# Tuning a minibinder against CheA, substitution by substitution

The target comes from CheA, the histidine kinase of bacterial chemotaxis, and the binder is a 76-residue minibinder.

Target sequence: MVGSSTELDKSLIERIIDPLTHLVRNSLDHGIEMPEKRLEAGKNVVGNLILSAEHQGGNICIEVTDDGAGLNRERILAKAISQGMAVNENMTDDEVGMLIFAPGFSTAEQVTDVSGRGVGMDVVKRNIQEMGGHVEIQSKQGSGTTIRILLPLTLAILDGMSVRVAGEVFILPLNAVMESLQPREEDLHPLAGGERVLEVRGEYLPLVELWKVFDVEGAKTEATQGIVVILQSAGRRYALLVDQLIGQHQVVVKNLESNYRKVPGISAATILGDGSVALIVDVSALQGLNREQRMAITAA

Starting binder: MKELYEEFVFEFNANDGDDLEEALEFFKNKKGKPKDPLMEIIKEALFEMLEILKELAPKDKNKNIKIILEFKFVKR

In silico complex, binder last:
Amino acid sequence: MVGSSTELDKSLIERIIDPLTHLVRNSLDHGIEMPEKRLEAGKNVVGNLILSAEHQGGNICIEVTDDGAGLNRERILAKAISQGMAVNENMTDDEVGMLIFAPGFSTAEQVTDVSGRGVGMDVVKRNIQEMGGHVEIQSKQGSGTTIRILLPLTLAILDGMSVRVAGEVFILPLNAVMESLQPREEDLHPLAGGERVLEVRGEYLPLVELWKVFDVEGAKTEATQGIVVILQSAGRRYALLVDQLIGQHQVVVKNLESNYRKVPGISAATILGDGSVALIVDVSALQGLNREQRMAITAA
Amino acid sequence: MKELYEEFVFEFNANDGDDLEEALEFFKNKKGKPKDPLMEIIKEALFEMLEILKELAPKDKNKNIKIILEFKFVKR
Repeated sequence: MVGSSTELDKSLIERIIDPLTHLVRNSLDHGIEMPEKRLEAGKNVVGNLILSAEHQGGNICIEVTDDGAGLNRERILAKAISQGMAVNENMTDDEVGMLIFAPGFSTAEQVTDVSGRGVGMDVVKRNIQEMGGHVEIQSKQGSGTTIRILLPLTLAILDGMSVRVAGEVFILPLNAVMESLQPREEDLHPLAGGERVLEVRGEYLPLVELWKVFDVEGAKTEATQGIVVILQSAGRRYALLVDQLIGQHQVVVKNLESNYRKVPGISAATILGDGSVALIVDVSALQGLNREQRMAITAA
Repeated sequence: MKELYEEFVFEFNANDGDDLEEALEFFKNKKGKPKDPLMEIIKEALFEMLEILKELAPKDKNKNIKIILEFKFVKR
């Protein structure tokens, strides 16, 4: 299931932002005490709010921790009873803390989104659960609160080779890459119909020019000025012309929904560590797209 | 036991927008990136959340709050 990685990456980012913002606001506004109260409790008058993210087994663990007042056990139990919930005095502090995620328990009188609607803790939990994640809470009255979000590692991970064509970055699946070389003019041979082949160690490989396939302006159009990556797909090999190689790394390709638009020759997209977007090439599709372009030209 | 981790820690005052802007600029320019692409997506989400929050001091201006960002990545 492969589709537009850029749209999936943006969707994940947007879904995480709202829960985190809500948790941070709660810690800033309601968790951490006024300096006078902190001093009376023997605390540092400067409150701490810790935002952390790390791998934890098969999950990403995001934590929001404050050293504030912690959850008030007595107040939470009283509110739970007033709402008719089944509670008892033997519940642990963590069990009592989880009550704040119950539907309708934590109203959003403190924070509203841009639409004017309040955001409760039950909405935070629901948003995380819809992503396949889990929310946990640890709180000790007087000491503070930690809310932990666990998100599963369900995204596809691709080993890729980054290449550049003019101002664009493309990702080649590494398992399709055989080798790279700088072509020489003597190894390039024209065929009837305007196609070229590249001779490599006695074999003749179709030359696919990535700038032509995607109509990229500003690319190096002279083959001898670029780099050729020899690709293998479905038992066939061909030579892909790019401007330069950037490097090898793992990229995240999110599971794609069937209703996303497909871009011919592109299997997915991703966001690189510098915030830029890279397109993941569909290696099996490139030769067909090149042929279609040639047929359109000759029909004109 | 043998996985290598990188840890990045930044601190800033919640009431000081200039401190937040410096933290955001530092994170955007940091070259030590995790090798895990999913963690890069989470890092970007955290940066965007901080952009939204840069105008959000505590409602009570007398609170003094230090915000600490901690990232722990698998390096390889």

The site combines a strand edge with a largely hydrophobic surface. The binder's second strand pairs with the target's backbone from Gly47 to Ala53, while its second helix lies against target helix residues including Ile13, Leu20, Val24 and Leu28. The loop joining these binder segments sits by the target's Asp29, Ile32 and Met34.

All structures and outcomes here are computed, and none rests on a binding measurement.

## p.Phe71Tyr

Does p.Phe71Tyr tighten or loosen binding compared with the starting design? Neither: predicted binding is about the same, and the start remains the current lead.

Either ring at this strand position only grazes the target's Ala53, so the added hydroxyl seems to have little to offer. The binder shifts and sheds some helix contacts, without an evident net cost.

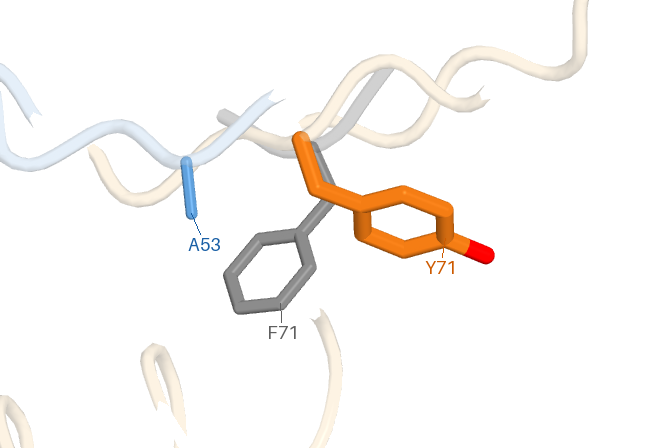
The p.Phe71Tyr substitution beside target Ala53, with the old side chain gray, the new one orange and the target blue. In every panel, a dashed line is a polar contact in that particular model; a bond that most other predictions lack is treated as absent in the text.

## p.Ile65Ala

Would you keep p.Ile65Ala or drop it? Drop it, since modelled binding suffers.

Near the start of the binder's second strand, Ile65 rests against the target's Leu28 and Ile32. Alanine only brushes target Leu28, Val46 and Gly47, and its lone methyl probably leaves this hydrophobic patch underfilled.

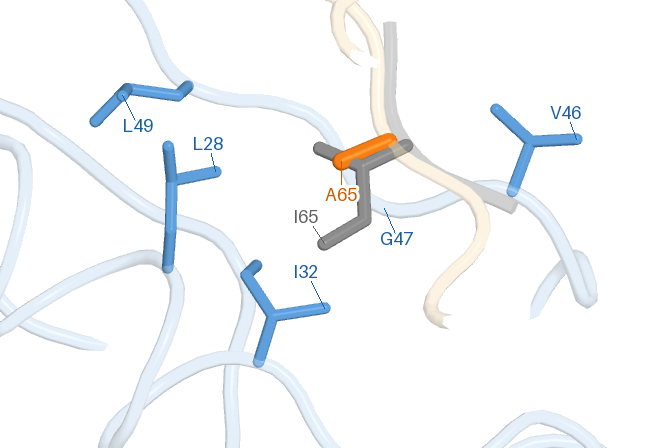
The p.Ile65Ala substitution among target Leu28, Ile32, Val46, Gly47 and Leu49.

## p.Ala45Met and p.Glu48Pro

If built, would a binder with p.Ala45Met and p.Glu48Pro beat the current lead? Probably not: they are predicted to be even, so the lead stays.

Both positions lie in the binder's second helix. Ala45 touches target Ile13 and Ile16, whereas methionine just reaches target Leu20. Proline keeps the glutamate's contact with target Ile17. Elsewhere, binder Ile52 gains target Thr21, while binder Asp36 loses its hydrogen bond to target His55. Proline usually strains a helix, but gains and losses may cancel here.

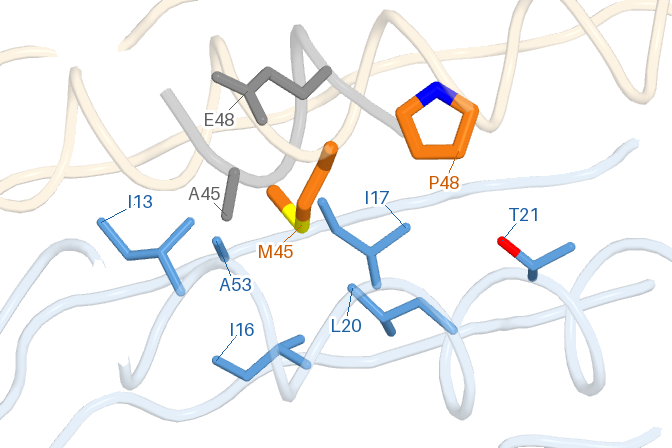
The p.Ala45Met and p.Glu48Pro substitutions near target Ile13, Ile16, Ile17 and Leu20.

## p.Leu38Val and p.Ile65Glu

Do p.Leu38Val and p.Ile65Glu make the binder hold more tightly or more loosely? More loosely, by prediction, and neither is kept.

In the binder's helix, valine retains leucine's contacts with target Ile60 and Leu153 but trades target Leu155 for His55. On the strand, glutamate still reaches target Leu28 and Ile32, placing a charge against oily side chains. Together with the alanine result, this suggests that position 65 needs hydrophobic bulk, although the valine may share the blame.

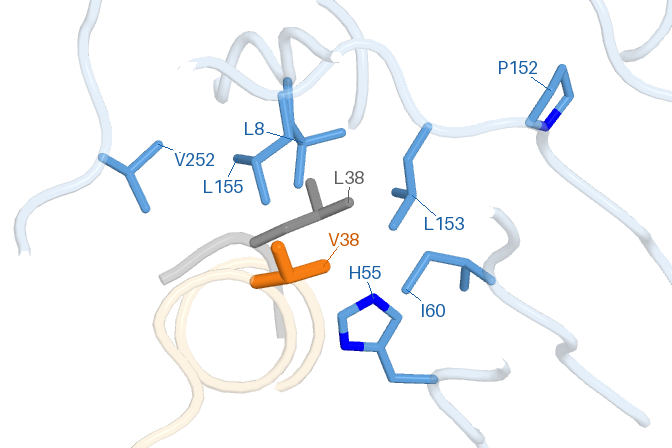
The p.Leu38Val substitution near target His55, Ile60, Leu153 and Leu155.

## p.Ile68Thr

Is p.Ile68Thr worth keeping? It could go either way, as computed binding hardly moves. The current lead retains isoleucine.

Threonine gives up a contact with target Asn48 but preserves the one with Ile50, along with backbone hydrogen bonds to target Leu49 and Leu51. Both side chains are beta-branched and suit a strand, which may explain the tolerance.

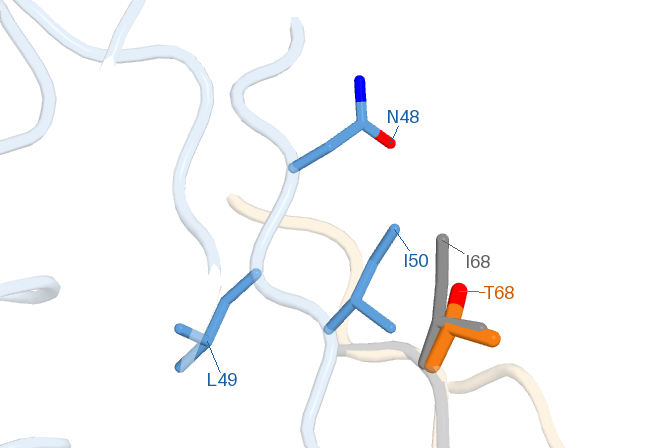
The p.Ile68Thr substitution alongside target Asn48, Leu49 and Ile50.

## p.Asp60Asn and p.Ile67Val

Would a design carrying p.Asp60Asn and p.Ile67Val outdo the current lead? Most likely, yes: predicted binding improves, and both substitutions carry forward.

At the end of the binder's helix, Asp60 touches target Met34. Asparagine instead lies against target Leu28 and hydrogen-bonds to target Asp29. Replacing a negative charge with a neutral donor plausibly suits that acidic neighbor. On the strand, valine makes only glancing contact with target Leu49 and Leu51, where isoleucine leans on Leu49. The new hydrogen bond is an appealing explanation, but this trial cannot separate the substitutions.

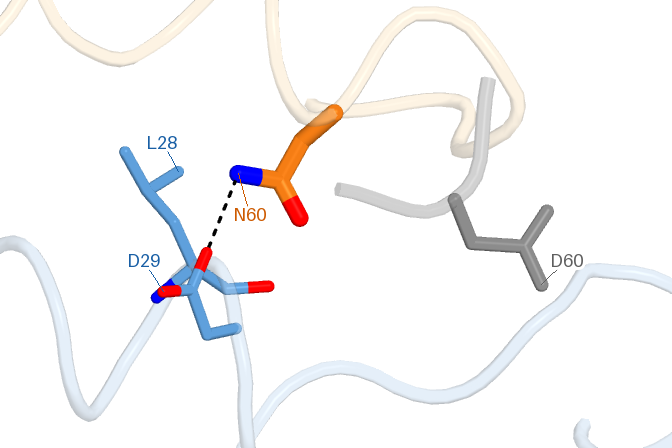
The p.Asp60Asn substitution by target Leu28 and Asp29, with the old binder laid onto the new pose.

## p.Asn60Pro

Is binding tighter or looser with p.Asn60Pro? It is predicted to be far looser, so asparagine stays.

Proline cannot donate the hydrogen bond to target Asp29 and scarcely meets target Leu28. Its ring may also distort the end of the binder's helix.

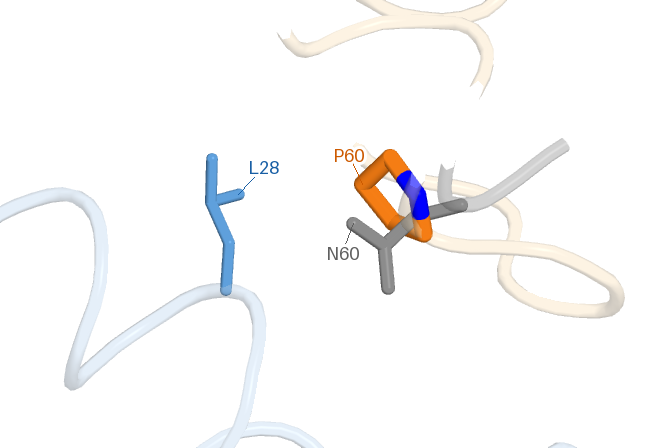
The p.Asn60Pro substitution by target Leu28, with the old binder superimposed on the new pose.

## p.Asn64Lys

Should p.Asn64Lys stay or go? It goes, because modelled binding weakens.

At the start of the binder's strand, both residues touch target Val46 and form a backbone hydrogen bond with target Gly47. These unchanged contacts do not explain the loss.

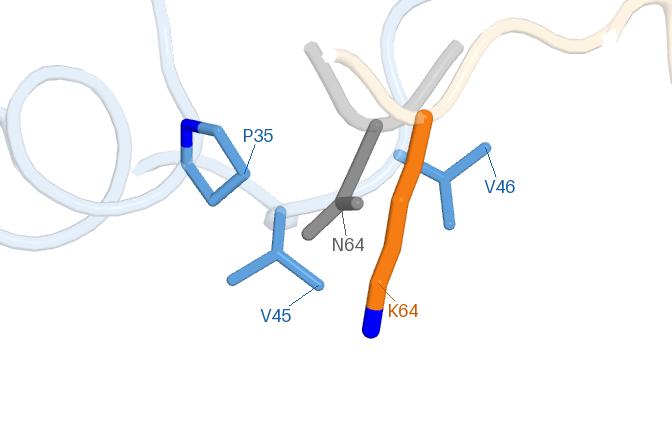
The p.Asn64Lys substitution near target Pro35, Val45 and Val46.

## p.Glu70His

Would p.Glu70His, once built, beat the current lead? Probably not: it is expected to fall short and is set aside.

Binder Glu70 lies across target Ile50 and Ser52. Histidine preserves the strand's backbone bonds to target Leu51 and Ala53 but loses Ile50. Its rigid ring may follow this surface less well than flexible glutamate, and contacts gained elsewhere do not make up the difference.

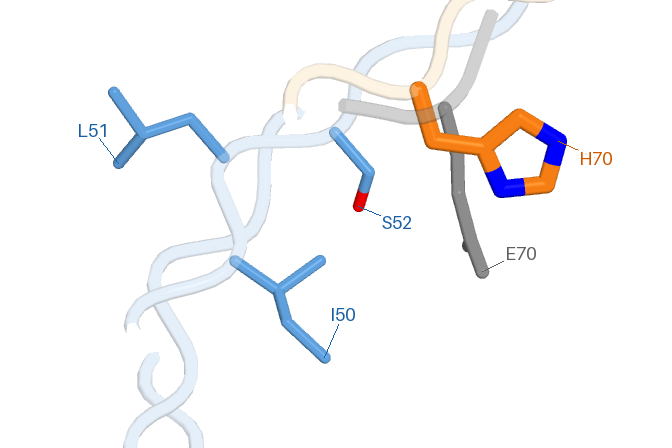
The p.Glu70His substitution opposite target Ile50, Leu51 and Ser52.

## p.Glu44Phe and p.Leu69Tyr

Do p.Glu44Phe and p.Leu69Tyr strengthen or weaken binding? They weaken it in the prediction, and both are discarded.

Binder helix position 44 still meets target Ile13, and strand position 69 still meets target Leu51. The rings find no new partners, and tyrosine may be too bulky or polar for its hydrophobic setting, though the contacts single out neither substitution.

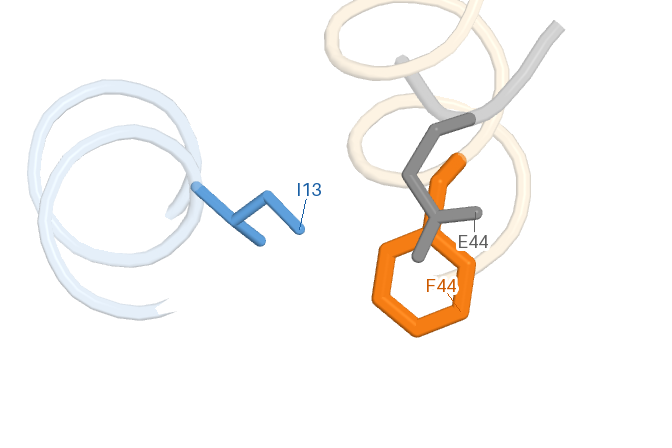
The p.Glu44Phe substitution beside target Ile13.

## p.Leu56Ile and p.Lys63Arg

Would you keep p.Leu56Ile with p.Lys63Arg? Drop the pair: computed binding suffers badly.

In the binder's loop, Lys63 hydrogen-bonds to the backbone of target Leu28, Asp29 and Ile32, where a target helix ends. Arginine loses the bond to Asp29, and binder Asn60 also loses its hold on target Leu28 and Asp29. Isoleucine at helix position 56 keeps leucine's partners, target Arg25 and Leu28. Lysine's compact charged tip probably fits the clustered carbonyls better than arginine's broad one, although isoleucine's lower helix preference could contribute.

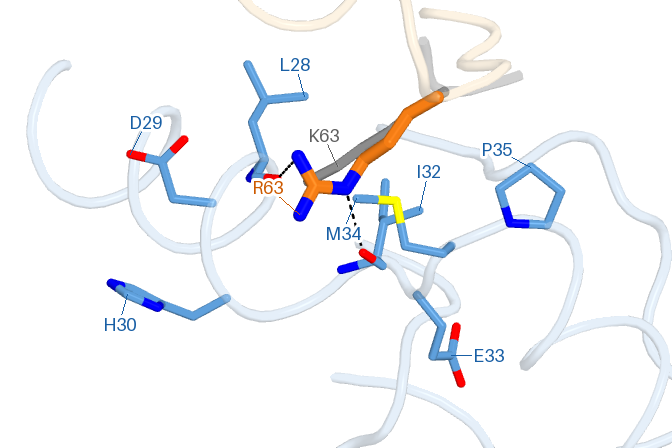
The p.Lys63Arg substitution beside the target stretch from Leu28 to Pro35.

## p.Asn64Arg and p.Lys66Arg

Could a binder with p.Asn64Arg and p.Lys66Arg overtake the current lead? Probably not: its predicted binding is weaker, so the lead stands.

Both strand positions keep their backbone pairing, with target Gly47 and, for position 66, Leu49 too. Binder Arg66 even adds a hydrogen bond to target Asn48. The contacts leave the decline unexplained, and show that an extra hydrogen bond need not improve a design.

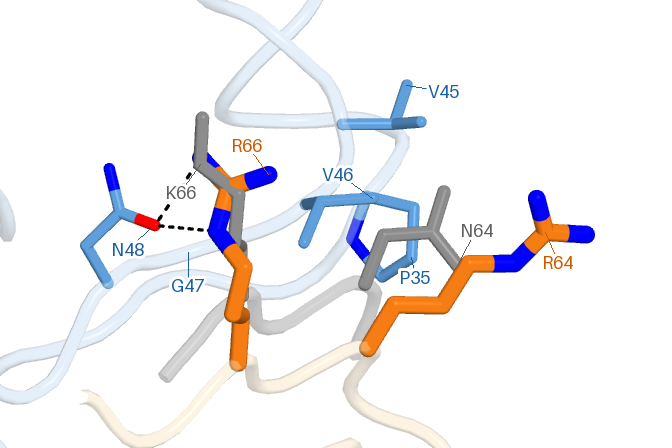
The p.Lys66Arg and p.Asn64Arg substitutions near target Val46, Gly47 and Asn48.

## p.Val67Leu and p.Lys72His

Is the grip tighter or looser with p.Val67Leu and p.Lys72His? Much looser, as modelled, and neither carries forward.

Leucine presses on target Leu49 and Leu51, which valine only skims. Further along the binder's strand, histidine keeps lysine's contact with target Glu54 and adds a backbone bond to target Ala53. However, the binder as a whole shifts, so these local gains may come at the expense of the overall fit.

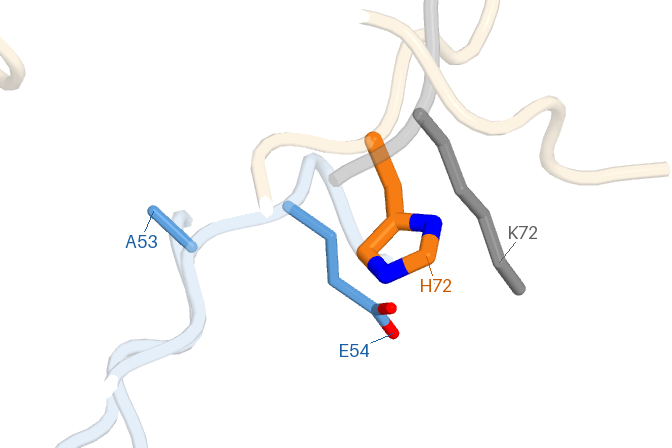
The p.Lys72His substitution next to target Ala53 and Glu54.

## p.Leu46His and p.Asn64Trp

Do p.Leu46His and p.Asn64Trp earn a place? No, predicted binding falls, so both are dropped.

In the binder's helix, Leu46 touches target Ser52 and Ala53, while the more polar histidine retains only Ala53. On the strand, tryptophan merely repeats asparagine's contacts with target Val46 and Gly47. Either reduced helix packing or a poor tolerance for large residues at position 64 could be responsible.

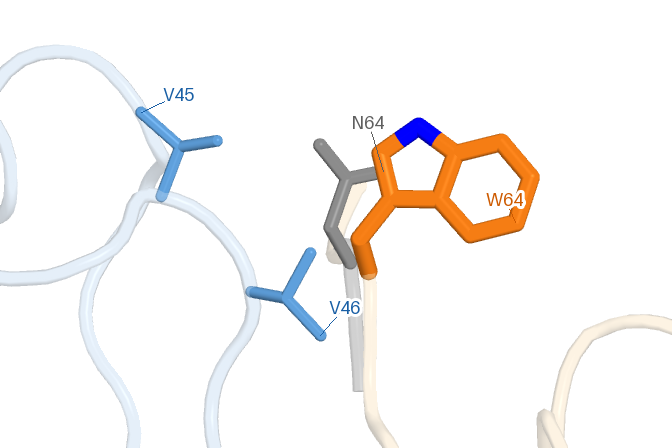
The p.Asn64Trp substitution by target Val45 and Val46, with the old binder laid onto the new pose.

## p.Glu55Asp

If built, would the p.Glu55Asp variant beat the current lead? Most likely, yes: it is predicted to bind better and becomes the lead.

This substitution in the binder's second helix keeps the negative charge and shortens the side chain by one carbon. Neither residue touches the target consistently, so direct contacts cannot account for the gain.

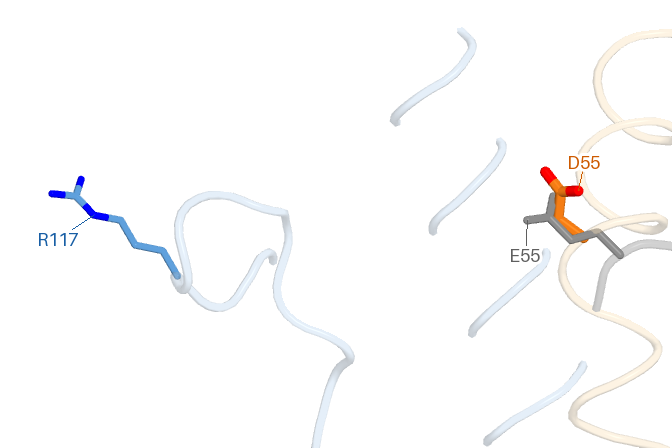
The p.Glu55Asp substitution shown with target Arg117.

## p.Lys2His and p.Phe27Leu

Do p.Lys2His and p.Phe27Leu give tighter or looser binding? Tighter, according to the prediction, and both are kept.

Position 2 lies in the binder's opening loop and position 27 in its first helix. Neither has a lasting target contact before or after. An effect on the binder's own fold is possible, but the cause and each substitution's share remain unknown.

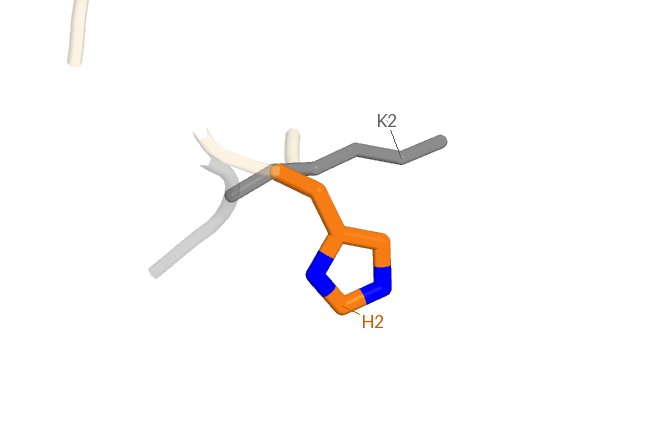
The p.Lys2His substitution, with no target residue close enough to be drawn.

## The resulting design and what CheA asks of it

The best design combines p.Lys2His, p.Phe27Leu, p.Glu55Asp, p.Asp60Asn and p.Ile67Val. It is predicted to bind far better than the start, with a confidently modelled interface.

Final binder: MHELYEEFVFEFNANDGDDLEEALEFLKNKKGKPKDPLMEIIKEALFEMLEILKDLAPKNKNKNIKVILEFKFVKR

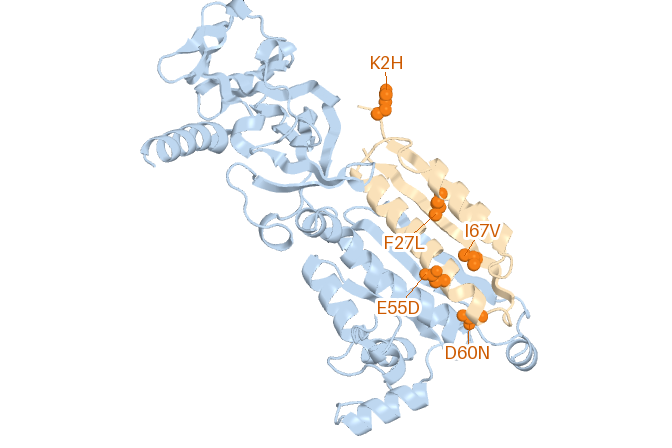
The whole final complex, with the target pale blue, the binder pale orange and side chains that differ from the start as orange spheres.

The predictions favor a binder strand, from position 64 to 74, that pairs with the target's backbone from Gly47 to His55. Beside it, binder Leu38, Ile42, Leu46, Met49, Ile52 and Leu56 supply a hydrophobic helix face. Along the strand, the preferred residues are asparagine at 64, a bulky hydrophobe at 65 and glutamate over histidine at 70. The best design has valine at 67, while threonine at 68 and tyrosine at 71 appear tolerated.

Near the target's Asp29, the predictions favor a neutral hydrogen-bond donor at binder position 60 and a lysine at 63 that reaches the target's backbone. They argue against proline at 60, alanine at 65 and lysine at 64. Less certainly, because these come from paired substitutions, they also discourage arginine at 63, a negative charge at 65 and extra bulk at 64, 67 or 69. Positions without steady target contacts deserve attention too, since predicted binding can improve there as well.